What a binder needs on the strand-rich face of a cupin protein

The binder covers a mostly greasy patch of valines, a phenylalanine and prolines, edged by acidic residues. The target is a cupin domain-containing protein from an uncultured Microbacterium species, and the sequence shown may be one domain of it. Every structure and every effect on binding here is a plausible estimate computed by a prediction model, not a laboratory measurement.

Target sequence: MRDDAPIAVTQARDRSLDLVPVVDEQIVRGQPRTGFTPVTTALGVEIGVWEMTSGAMTDVETDEVFVVVEGEGTVSVLVDGRPTESFPLAPGVVCRLTAGTTALWEIPHRLRKVYVTAAPPSP
Starting binder: MKKFIVSQRVYKLPDGWWVRMIAALKDGKVIERVYYIGDDPDLEEALKKVREEFIKEVEKLLQ

Co-folded model of the target and the binder:
Amino acid sequence: MRDDAPIAVTQARDRSLDLVPVVDEQIVRGQPRTGFTPVTTALGVEIGVWEMTSGAMTDVETDEVFVVVEGEGTVSVLVDGRPTESFPLAPGVVCRLTAGTTALWEIPHRLRKVYVTAAPPSP
Amino acid sequence: MKKFIVSQRVYKLPDGWWVRMIAALKDGKVIERVYYIGDDPDLEEALKKVREEFIKEVEKLLQ
Repeated sequence: MRDDAPIAVTQARDRSLDLVPVVDEQIVRGQPRTGFTPVTTALGVEIGVWEMTSGAMTDVETDEVFVVVEGEGTVSVLVDGRPTESFPLAPGVVCRLTAGTTALWEIPHRLRKVYVTAAPPSP
Repeated sequence: MKKFIVSQRVYKLPDGWWVRMIAALKDGKVIERVYYIGDDPDLEEALKKVREEFIKEVEKLLQ
């Protein structure tokens, strides 16, 4: 996608991603893989595409909004290593993640989301 | 209990591999750093080094 075009489009469901194994310290179950790529930086934010394959992992969140574009799963808030609130994920779900939250991601097959987060800091 | 919790998020761009390292502190704030790790790295070794470097940096910031 070209950021200098008057209109630029990307099909998030089809954007190629290079997925890598989740580091052992973050694996809860299975052998999940994740990956993401920024698509554009606009409106003071980074917008990109992220995917997780089947499995479960923990992650530390930064401030983010996402919409699920494909797949299903569950995201849960962890407190002292235990899930407290759990939220089902499916296409069309919009979710806000708060920085510093430890989350549990449980994905039976795969999940792909479009995310919006703070733009990278300038040098 | 640990002073902070660490996560890593790995991605590839046309210029090579990158990682975002994130630490959650006890007060809920985060420290985030971005590292370039090469266009054809030994990915496991490179990520291990970055994680160790990041943890040392966070520990230094908290002293």

The starting binder is a 63-residue miniprotein. In its first strand, Ser7 hydrogen-bonds to the target's Asp59 and to the backbone of Val60, the backbone of Gln8 bonds to Gln26, and Arg9 forms salt bridges with Asp59 and Glu61. In its second strand, Ile22 and Ala24 cover Val60, while Arg20 pairs with Glu46. Each candidate below is compared with the best design so far.

1. One candidate carries Gln8Leu, Ile22Asp and Leu43Gly. Strand residue Gln8 touches the target's Val23 and bonds to Gln26 through its backbone, Ile22 lies against Val60 and Thr62, and helix residue Leu43 grazes Val20. Does this triple edit sacrifice binding strength?
Prediction: Yes, strength is sacrificed, by a wide margin, and the best design so far stays. The model settles on no trustworthy placement, so new contacts cannot be read. A likely reason is that Ile22Asp puts a charge beside greasy Val60.

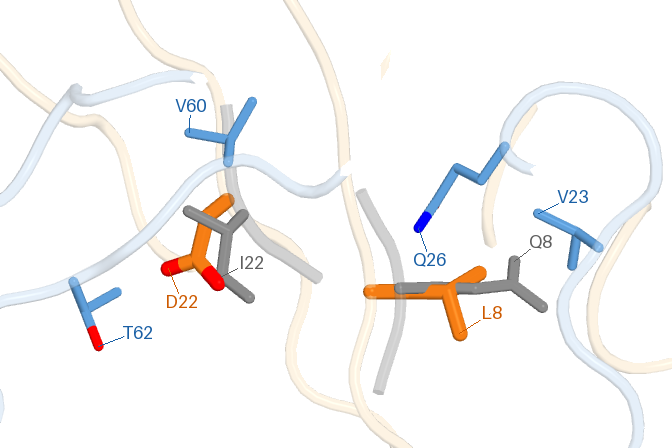
Close-up of Gln8Leu and Ile22Asp, with the old side chains gray, the new ones orange and the target's Val23, Gln26, Val60 and Thr62 blue. In every panel, a dashed line is a polar contact in that particular model; only those that persist from model to model count as bonds in the text.

2. The next candidate combines Lys12Asn in strand 1, where lysine sits by the target's Asp18, with Ile22Gln in strand 2, where isoleucine meets Val60 and Thr62. When comparing with the best design so far, has this version improved binding to the target?
Prediction: No, binding has declined, and by a lot; neither edit is kept. The predicted pose is too uncertain to show what the new residues touch. Asparagine lacks the positive charge that suits Asp18, which may contribute.

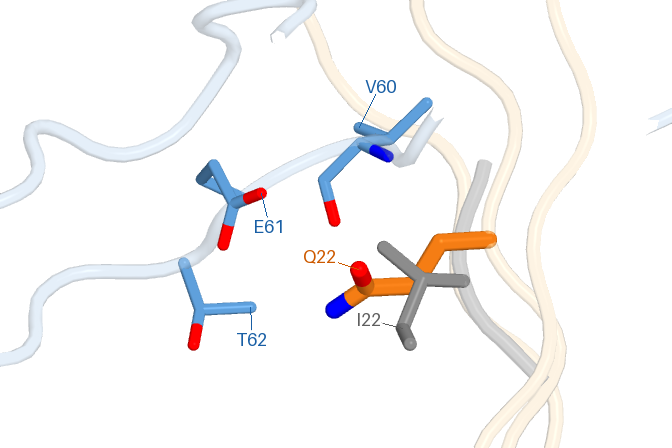
Close-up of Ile22Gln beside the target's Val60, Glu61 and Thr62.

3. Here Lys12Val again changes the neighbor of the target's Asp18, and Leu13Ala trims a loop residue lightly touching Thr37 and Pro38. Does the pair reduce the binder's affinity for the target?
Prediction: Yes, affinity seems to decrease, and the best design so far is unchanged. Val12 still rests against Asp18, but Ala13 has no lasting contact. Arg9 newly reaches Phe36 and Val34 reaches Pro121, without rescuing the candidate. Valine cannot offer Asp18 a matching charge, a probable part of the loss.

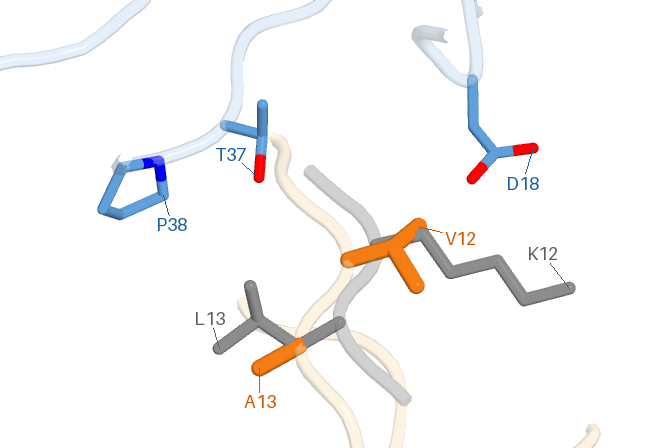
Close-up of Lys12Val and Leu13Ala near the target's Asp18, Thr37 and Pro38.

4. This candidate joins Ile5Gln, Tyr11Leu and Arg51Asp. In strand 1, Ile5 covers the target's Val60 and Tyr11 meets Phe36; on the helix, Arg51 lies by Glu25. Describe how the variant binds compared with the best design so far.
Prediction: It binds more weakly than the reference, so all three edits are dropped. The modelled interface is not reliable enough to name replacement contacts. Arg51Asp probably hurts by setting a negative charge near the negative Glu25, though the edits' shares cannot be separated.

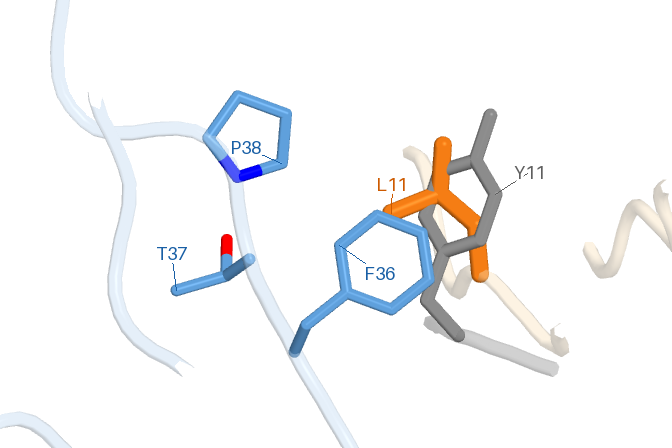
Close-up of Tyr11Leu with the target's Phe36, Thr37 and Pro38.

5. Consider Lys12Glu, Ala24Ser and Val30Pro together. Lys12 neighbors the target's Asp18, Ala24 in strand 2 touches Val60 and Gly100, and Val30 in strand 3 touches Ala99. Better binder, worse binder, or equivalent?
Prediction: Worse binder, by a large computed margin; the best design so far remains. No dependable arrangement emerges, so the new contacts stay unknown. Glutamate would likely repel Asp18, since both are negative.

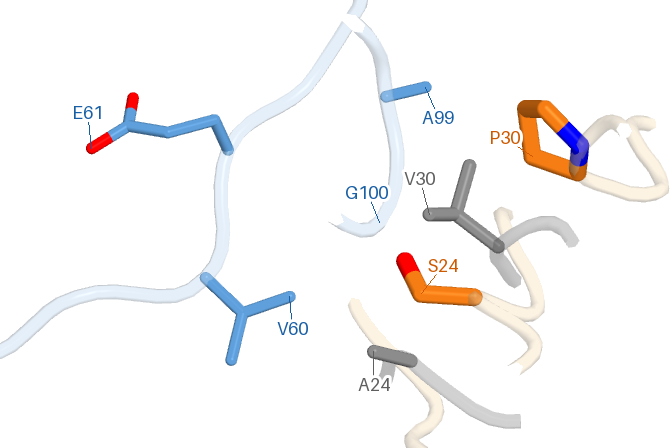
Close-up of Ala24Ser and Val30Pro with the target's Val60, Glu61, Ala99 and Gly100.

6. Three edits come together: Arg9Asn, Val10Pro and Val30Ile. Arg9 holds salt bridges to the target's Asp59 and Glu61 and bonds to the backbone of Val60, Val10 touches Val20, and Val30 touches Ala99. Does the combination sacrifice binding strength?
Prediction: No, strength improves, and all three edits carry forward. Asn9 makes only light contact with Phe36 and Asp59, Pro10 keeps Val20, and Ile30 reaches Thr62 as well as Ala99. Leu43 also settles against Val20. The larger isoleucine may help by covering more surface, but no single edit can claim the gain.

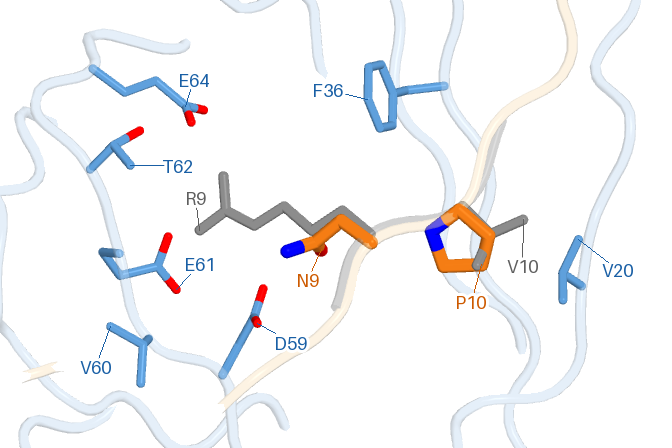
Close-up of Arg9Asn and Val10Pro with the target's Val20, Phe36, Asp59, Val60, Glu61, Thr62 and Glu64.

7. Ile5Ser changes the strand 1 residue lying on the target's Val60, and Gly28Tyr changes a strand 3 glycine lightly touching Ala99 and Gly100. Has this candidate improved binding over the best design so far?
Prediction: No, binding is on a par, and the edits are not adopted. Ser5 makes only slight contact with Val60 and Thr102, while Tyr28 gains Gly100 and Thr101. The bulk lost at one site and added at the other may roughly cancel.

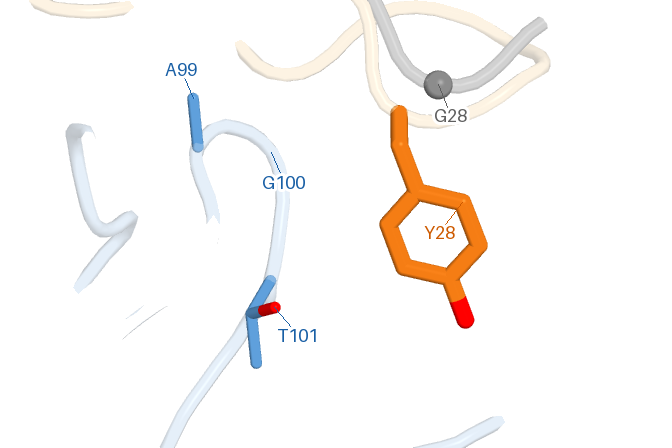
Close-up of Gly28Tyr with the target's Ala99, Gly100 and Thr101.

8. Ile22Tyr, Ile30Gln and Val34Trp are introduced together. Ile22 touches the target's Val60 and Thr62, Ile30 touches Thr62 and Ala99, and strand 3's Val34 skims Pro123. Does this reduce the binder's affinity?
Prediction: Yes, affinity seems to decrease, and the best design so far stands. The binder shifts. Tyr22 keeps its contacts and bonds to the backbone of Glu61, Gln30 bonds to the backbone of Ala99, and Trp34 meets Phe36. Yet Ser7 loses its bond to the backbone of Val60, and Leu13 leaves Pro38. The bulkier aromatics may force this movement.

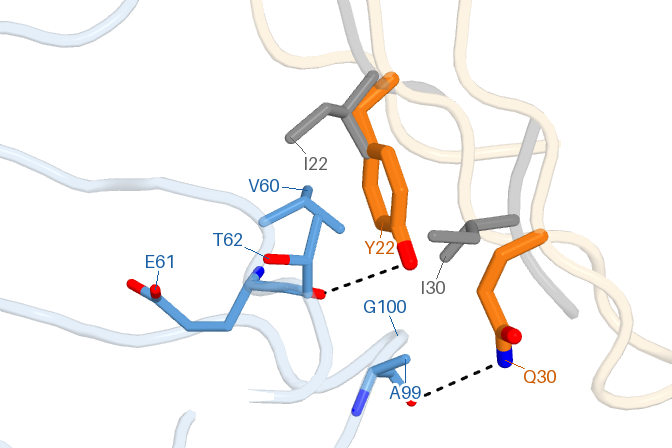
Close-up of Ile22Tyr and Ile30Gln with the target's Val60, Glu61, Thr62, Ala99 and Gly100.

9. This candidate has Trp17Ala, Ile22Gln and Arg51Ile. Trp17 in strand 2 covers the target's Asp18 and Val20, Ile22 covers Val60 and Thr62, and Arg51 lies by Glu25. Describe how it binds compared with the best design so far.
Prediction: It binds more weakly than the reference; nothing is carried forward. The pose moves, Ala17 loses steady contact, Gln22 keeps only Val60, and Ile51 touches Val23 and Glu25. Ser7's bond to Asp59 and Gln8's backbone bond to Gln26 also vanish. Losing tryptophan's large aromatic surface is one plausible cause.

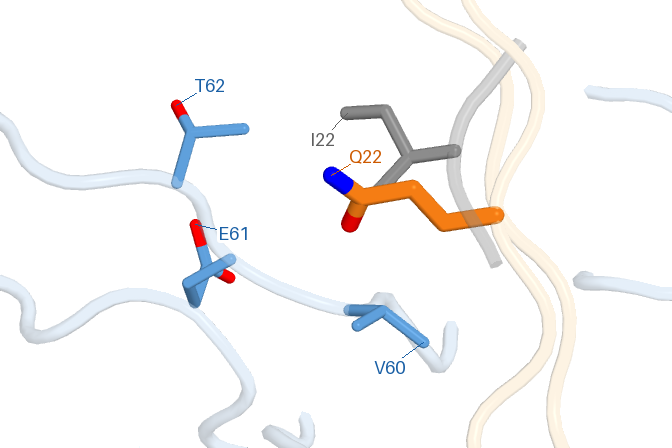
Close-up of Ile22Gln with the target's Val60, Glu61 and Thr62.

10. Evaluate Tyr11Phe with Ile30Lys, where Tyr11 meets the target's Phe36 and Ile30 meets Thr62 and Ala99: better binder, worse binder, or equivalent?
Prediction: Worse binder, and far worse, so the best design so far is retained. The model commits to no clear interface. Lysine's charge probably suits uncharged Thr62 and Ala99 poorly, though Tyr11Phe could also contribute.

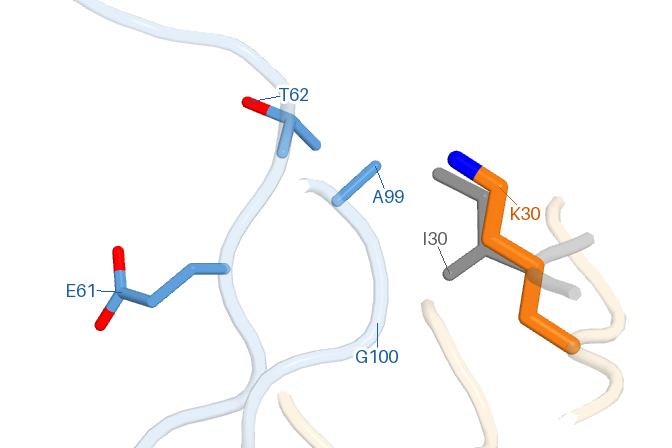
Close-up of Ile30Lys with the target's Glu61, Thr62, Ala99 and Gly100.

11. Ile22Val shortens the side chain on the target's Val60 and Thr62, while Arg51Tyr replaces the helix residue beside Glu25. Does this pair sacrifice binding strength?
Prediction: No, strength is preserved, but without a gain the edits are not kept. Val22 holds both contacts, and Tyr51 touches Val23 and Glu25. Ser7's bond to the backbone of Val60 and Gln8's contact with Val23 disappear. Valine is similarly greasy, which fits the small net change.

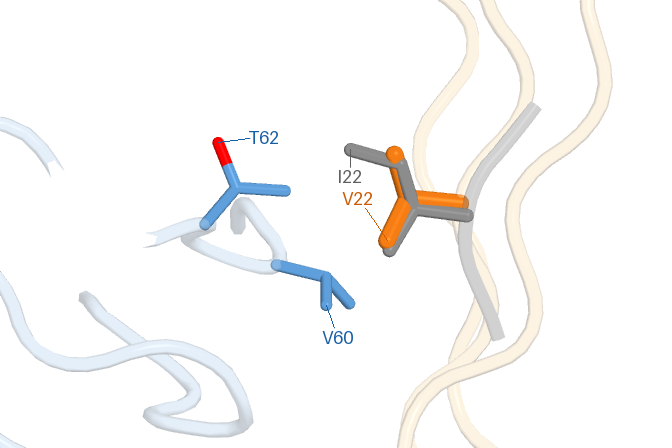
Close-up of Ile22Val with the target's Val60 and Thr62.

12. Ser7Gln alters the residue bonded to the target's Asp59 and the backbone of Val60, and Ile30Val alters the one on Thr62 and Ala99. Has this version improved binding over the best design so far?
Prediction: No, binding has declined greatly, and both edits are set aside. Gln7 keeps serine's listed contacts, but Val30 drops Thr62. Nearby, Gln8's backbone bond to Gln26 and Ile22's contact with Val60 are lost. The longer glutamine may crowd its neighbors, though these contacts do not fully explain so large a fall.

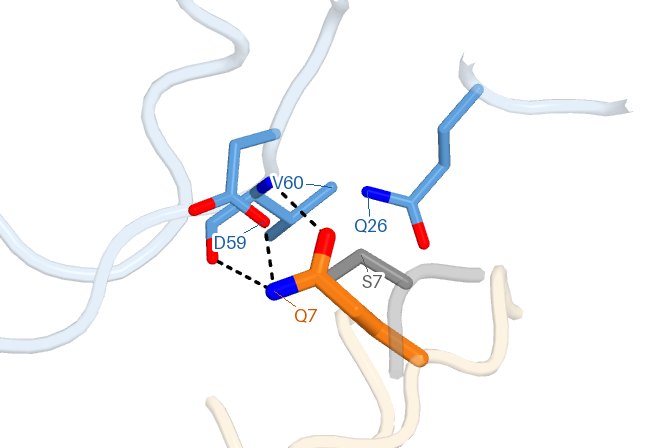
Close-up of Ser7Gln with the target's Gln26, Asp59 and Val60.

13. Lys2Arg changes a loop residue with no lasting target contact, and Ile5Thr changes the strand residue on the target's Val60. Does this candidate reduce the binder's affinity?
Prediction: No, affinity seems to increase, and both edits join the best design so far. Thr5 still touches Val60, and Arg2 still touches nothing steadily. The contacts are essentially unchanged, so they do not explain the gain.

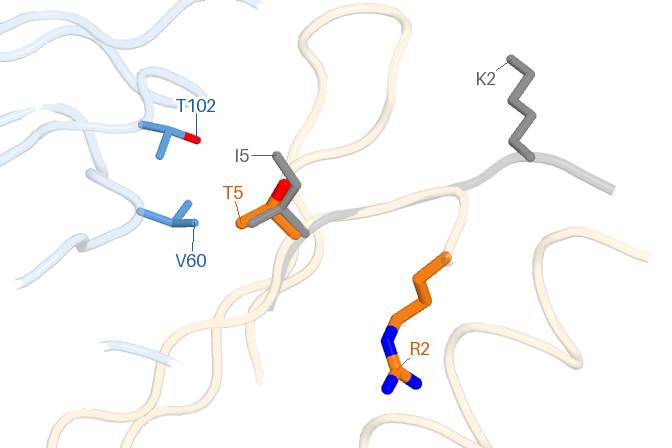
Close-up of Ile5Thr and Lys2Arg with the target's Val60 and Thr102.

14. Ser7Leu replaces the serine bonded to the target's Asp59 and the backbone of Val60; Arg20Ser replaces a strand 2 arginine that, in this design, lightly touches Thr117 and Pro120. Describe how the variant binds compared with the best design so far.
Prediction: It binds much more weakly than the reference, and the edits are discarded. No trustworthy pose shows the new contacts. Leucine's side chain cannot form hydrogen bonds as serine's does, a likely contributor.

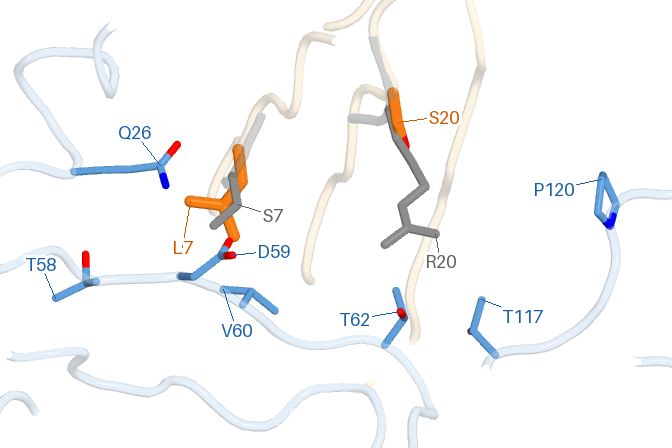
Close-up of Ser7Leu and Arg20Ser with the target's Gln26, Thr58, Asp59, Val60, Thr62, Thr117 and Pro120.

15. Evaluate Pro10Glu, Lys12Leu and Glu32Ser, changing residues that touch the target's Val20, Asp18 and Pro121 respectively: better binder, worse binder, or equivalent?
Prediction: Worse binder, by a large margin; the best design so far holds. The computed complex is too unsure to assign contacts. A charged glutamate probably fits greasy Val20 badly, but the three effects are entangled.

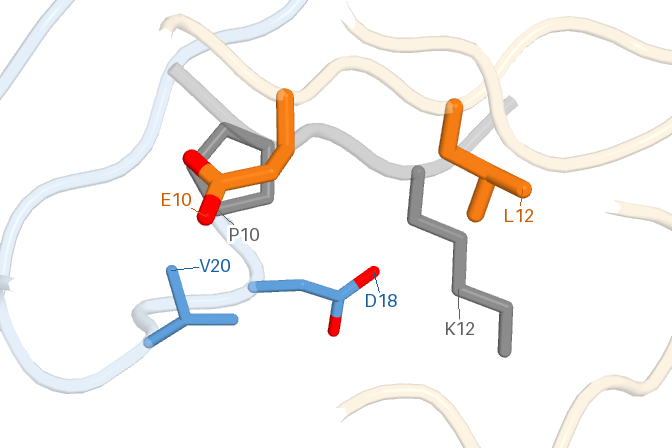
Close-up of Pro10Glu and Lys12Leu with the target's Asp18 and Val20.

16. Ser7Gln returns, now with Ile22Val. Ser7 bonds to the target's Asp59 and the backbone of Val60, and Ile22 covers Val60 and Thr62. Does the pair sacrifice binding strength?
Prediction: Yes, strength is sacrificed, heavily, and neither edit is kept. The interface is not confidently modelled. Because Ile22Val was tolerated alongside Arg51Tyr, suspicion falls on the larger glutamine at position 7, without proof.

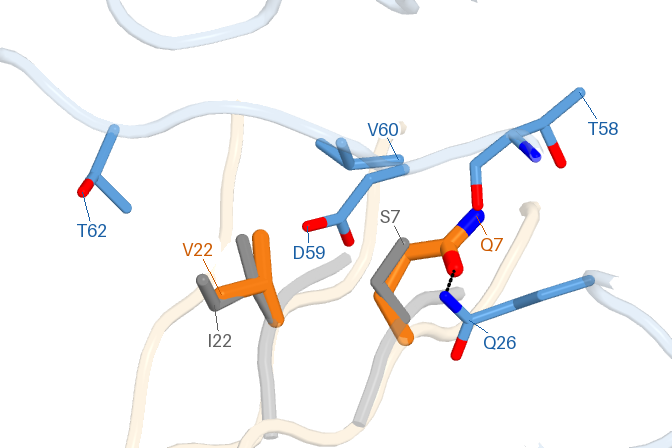
Close-up of Ser7Gln and Ile22Val with the target's Gln26, Thr58, Asp59, Val60 and Thr62.

17. Glu32Leu changes the strand 3 residue on the target's Pro121, and Val50Ala changes a helix residue with no steady target contact. Has this candidate improved binding over the best design so far?
Prediction: Yes, binding has improved, and both edits are adopted. Leu32 touches Pro120 as well as Pro121, Ala50 stays out of contact, and Leu13 gives up Pro38. Greasy leucine likely suits the prolines better than charged glutamate.

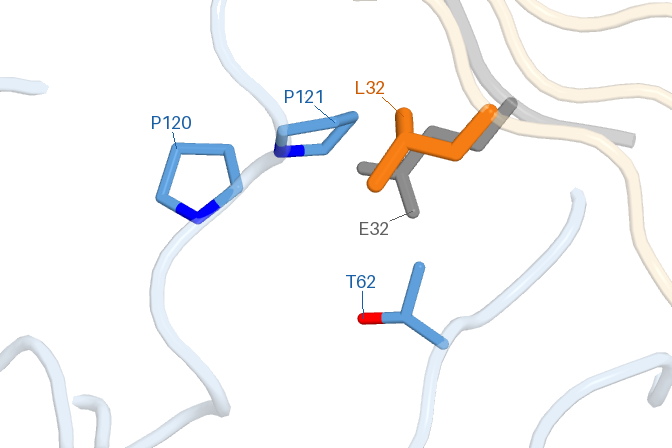
Close-up of Glu32Leu with the target's Thr62, Pro120 and Pro121.

The overall best is this last candidate, predicted to bind far better than the start. It carries Lys2Arg, Ile5Thr, Arg9Asn, Val10Pro, Val30Ile, Glu32Leu and Val50Ala.

Final binder: MRKFTVSQNPYKLPDGWWVRMIAALKDGKIILRVYYIGDDPDLEEALKKAREEFIKEVEKLLQ

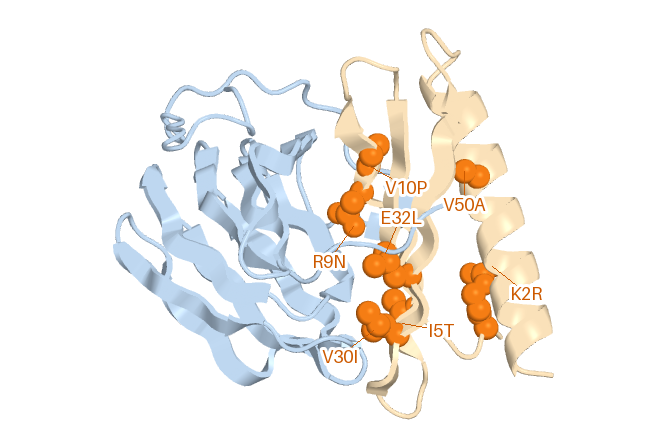
The whole final complex, with the target pale blue, the binder pale orange and the side chains that differ from the start shown as orange spheres.

What does this target want from a binder? The predictions favor a small, hydrogen-bonding serine at position 7, facing Asp59 and Val60: every candidate that replaced it fell far behind, though always with a companion edit. At position 22 they favor a greasy, branched side chain over Val60 and Thr62. Valine was tolerated there, while aspartate, glutamine and tyrosine appeared only in losing combinations.

Isoleucine at 30, against Thr62 and Ala99, and leucine at 32, against Pro120 and Pro121, both arrived with gains, as did proline at 10 beside Val20. Threonine at 5 is compatible with Val60. Lysine at 12 suits acidic Asp18, and every replacement tried came in a weaker candidate. Trp17, Tyr11 and Arg20, which pairs with Glu46 in the final model, also look worth keeping, on thinner evidence.

The predictions advise against negative charge near Asp18 or Glu25, charge against the greasy patch, and bulk that shifts the pose. Since edits always came in groups, these remain leanings, not rules.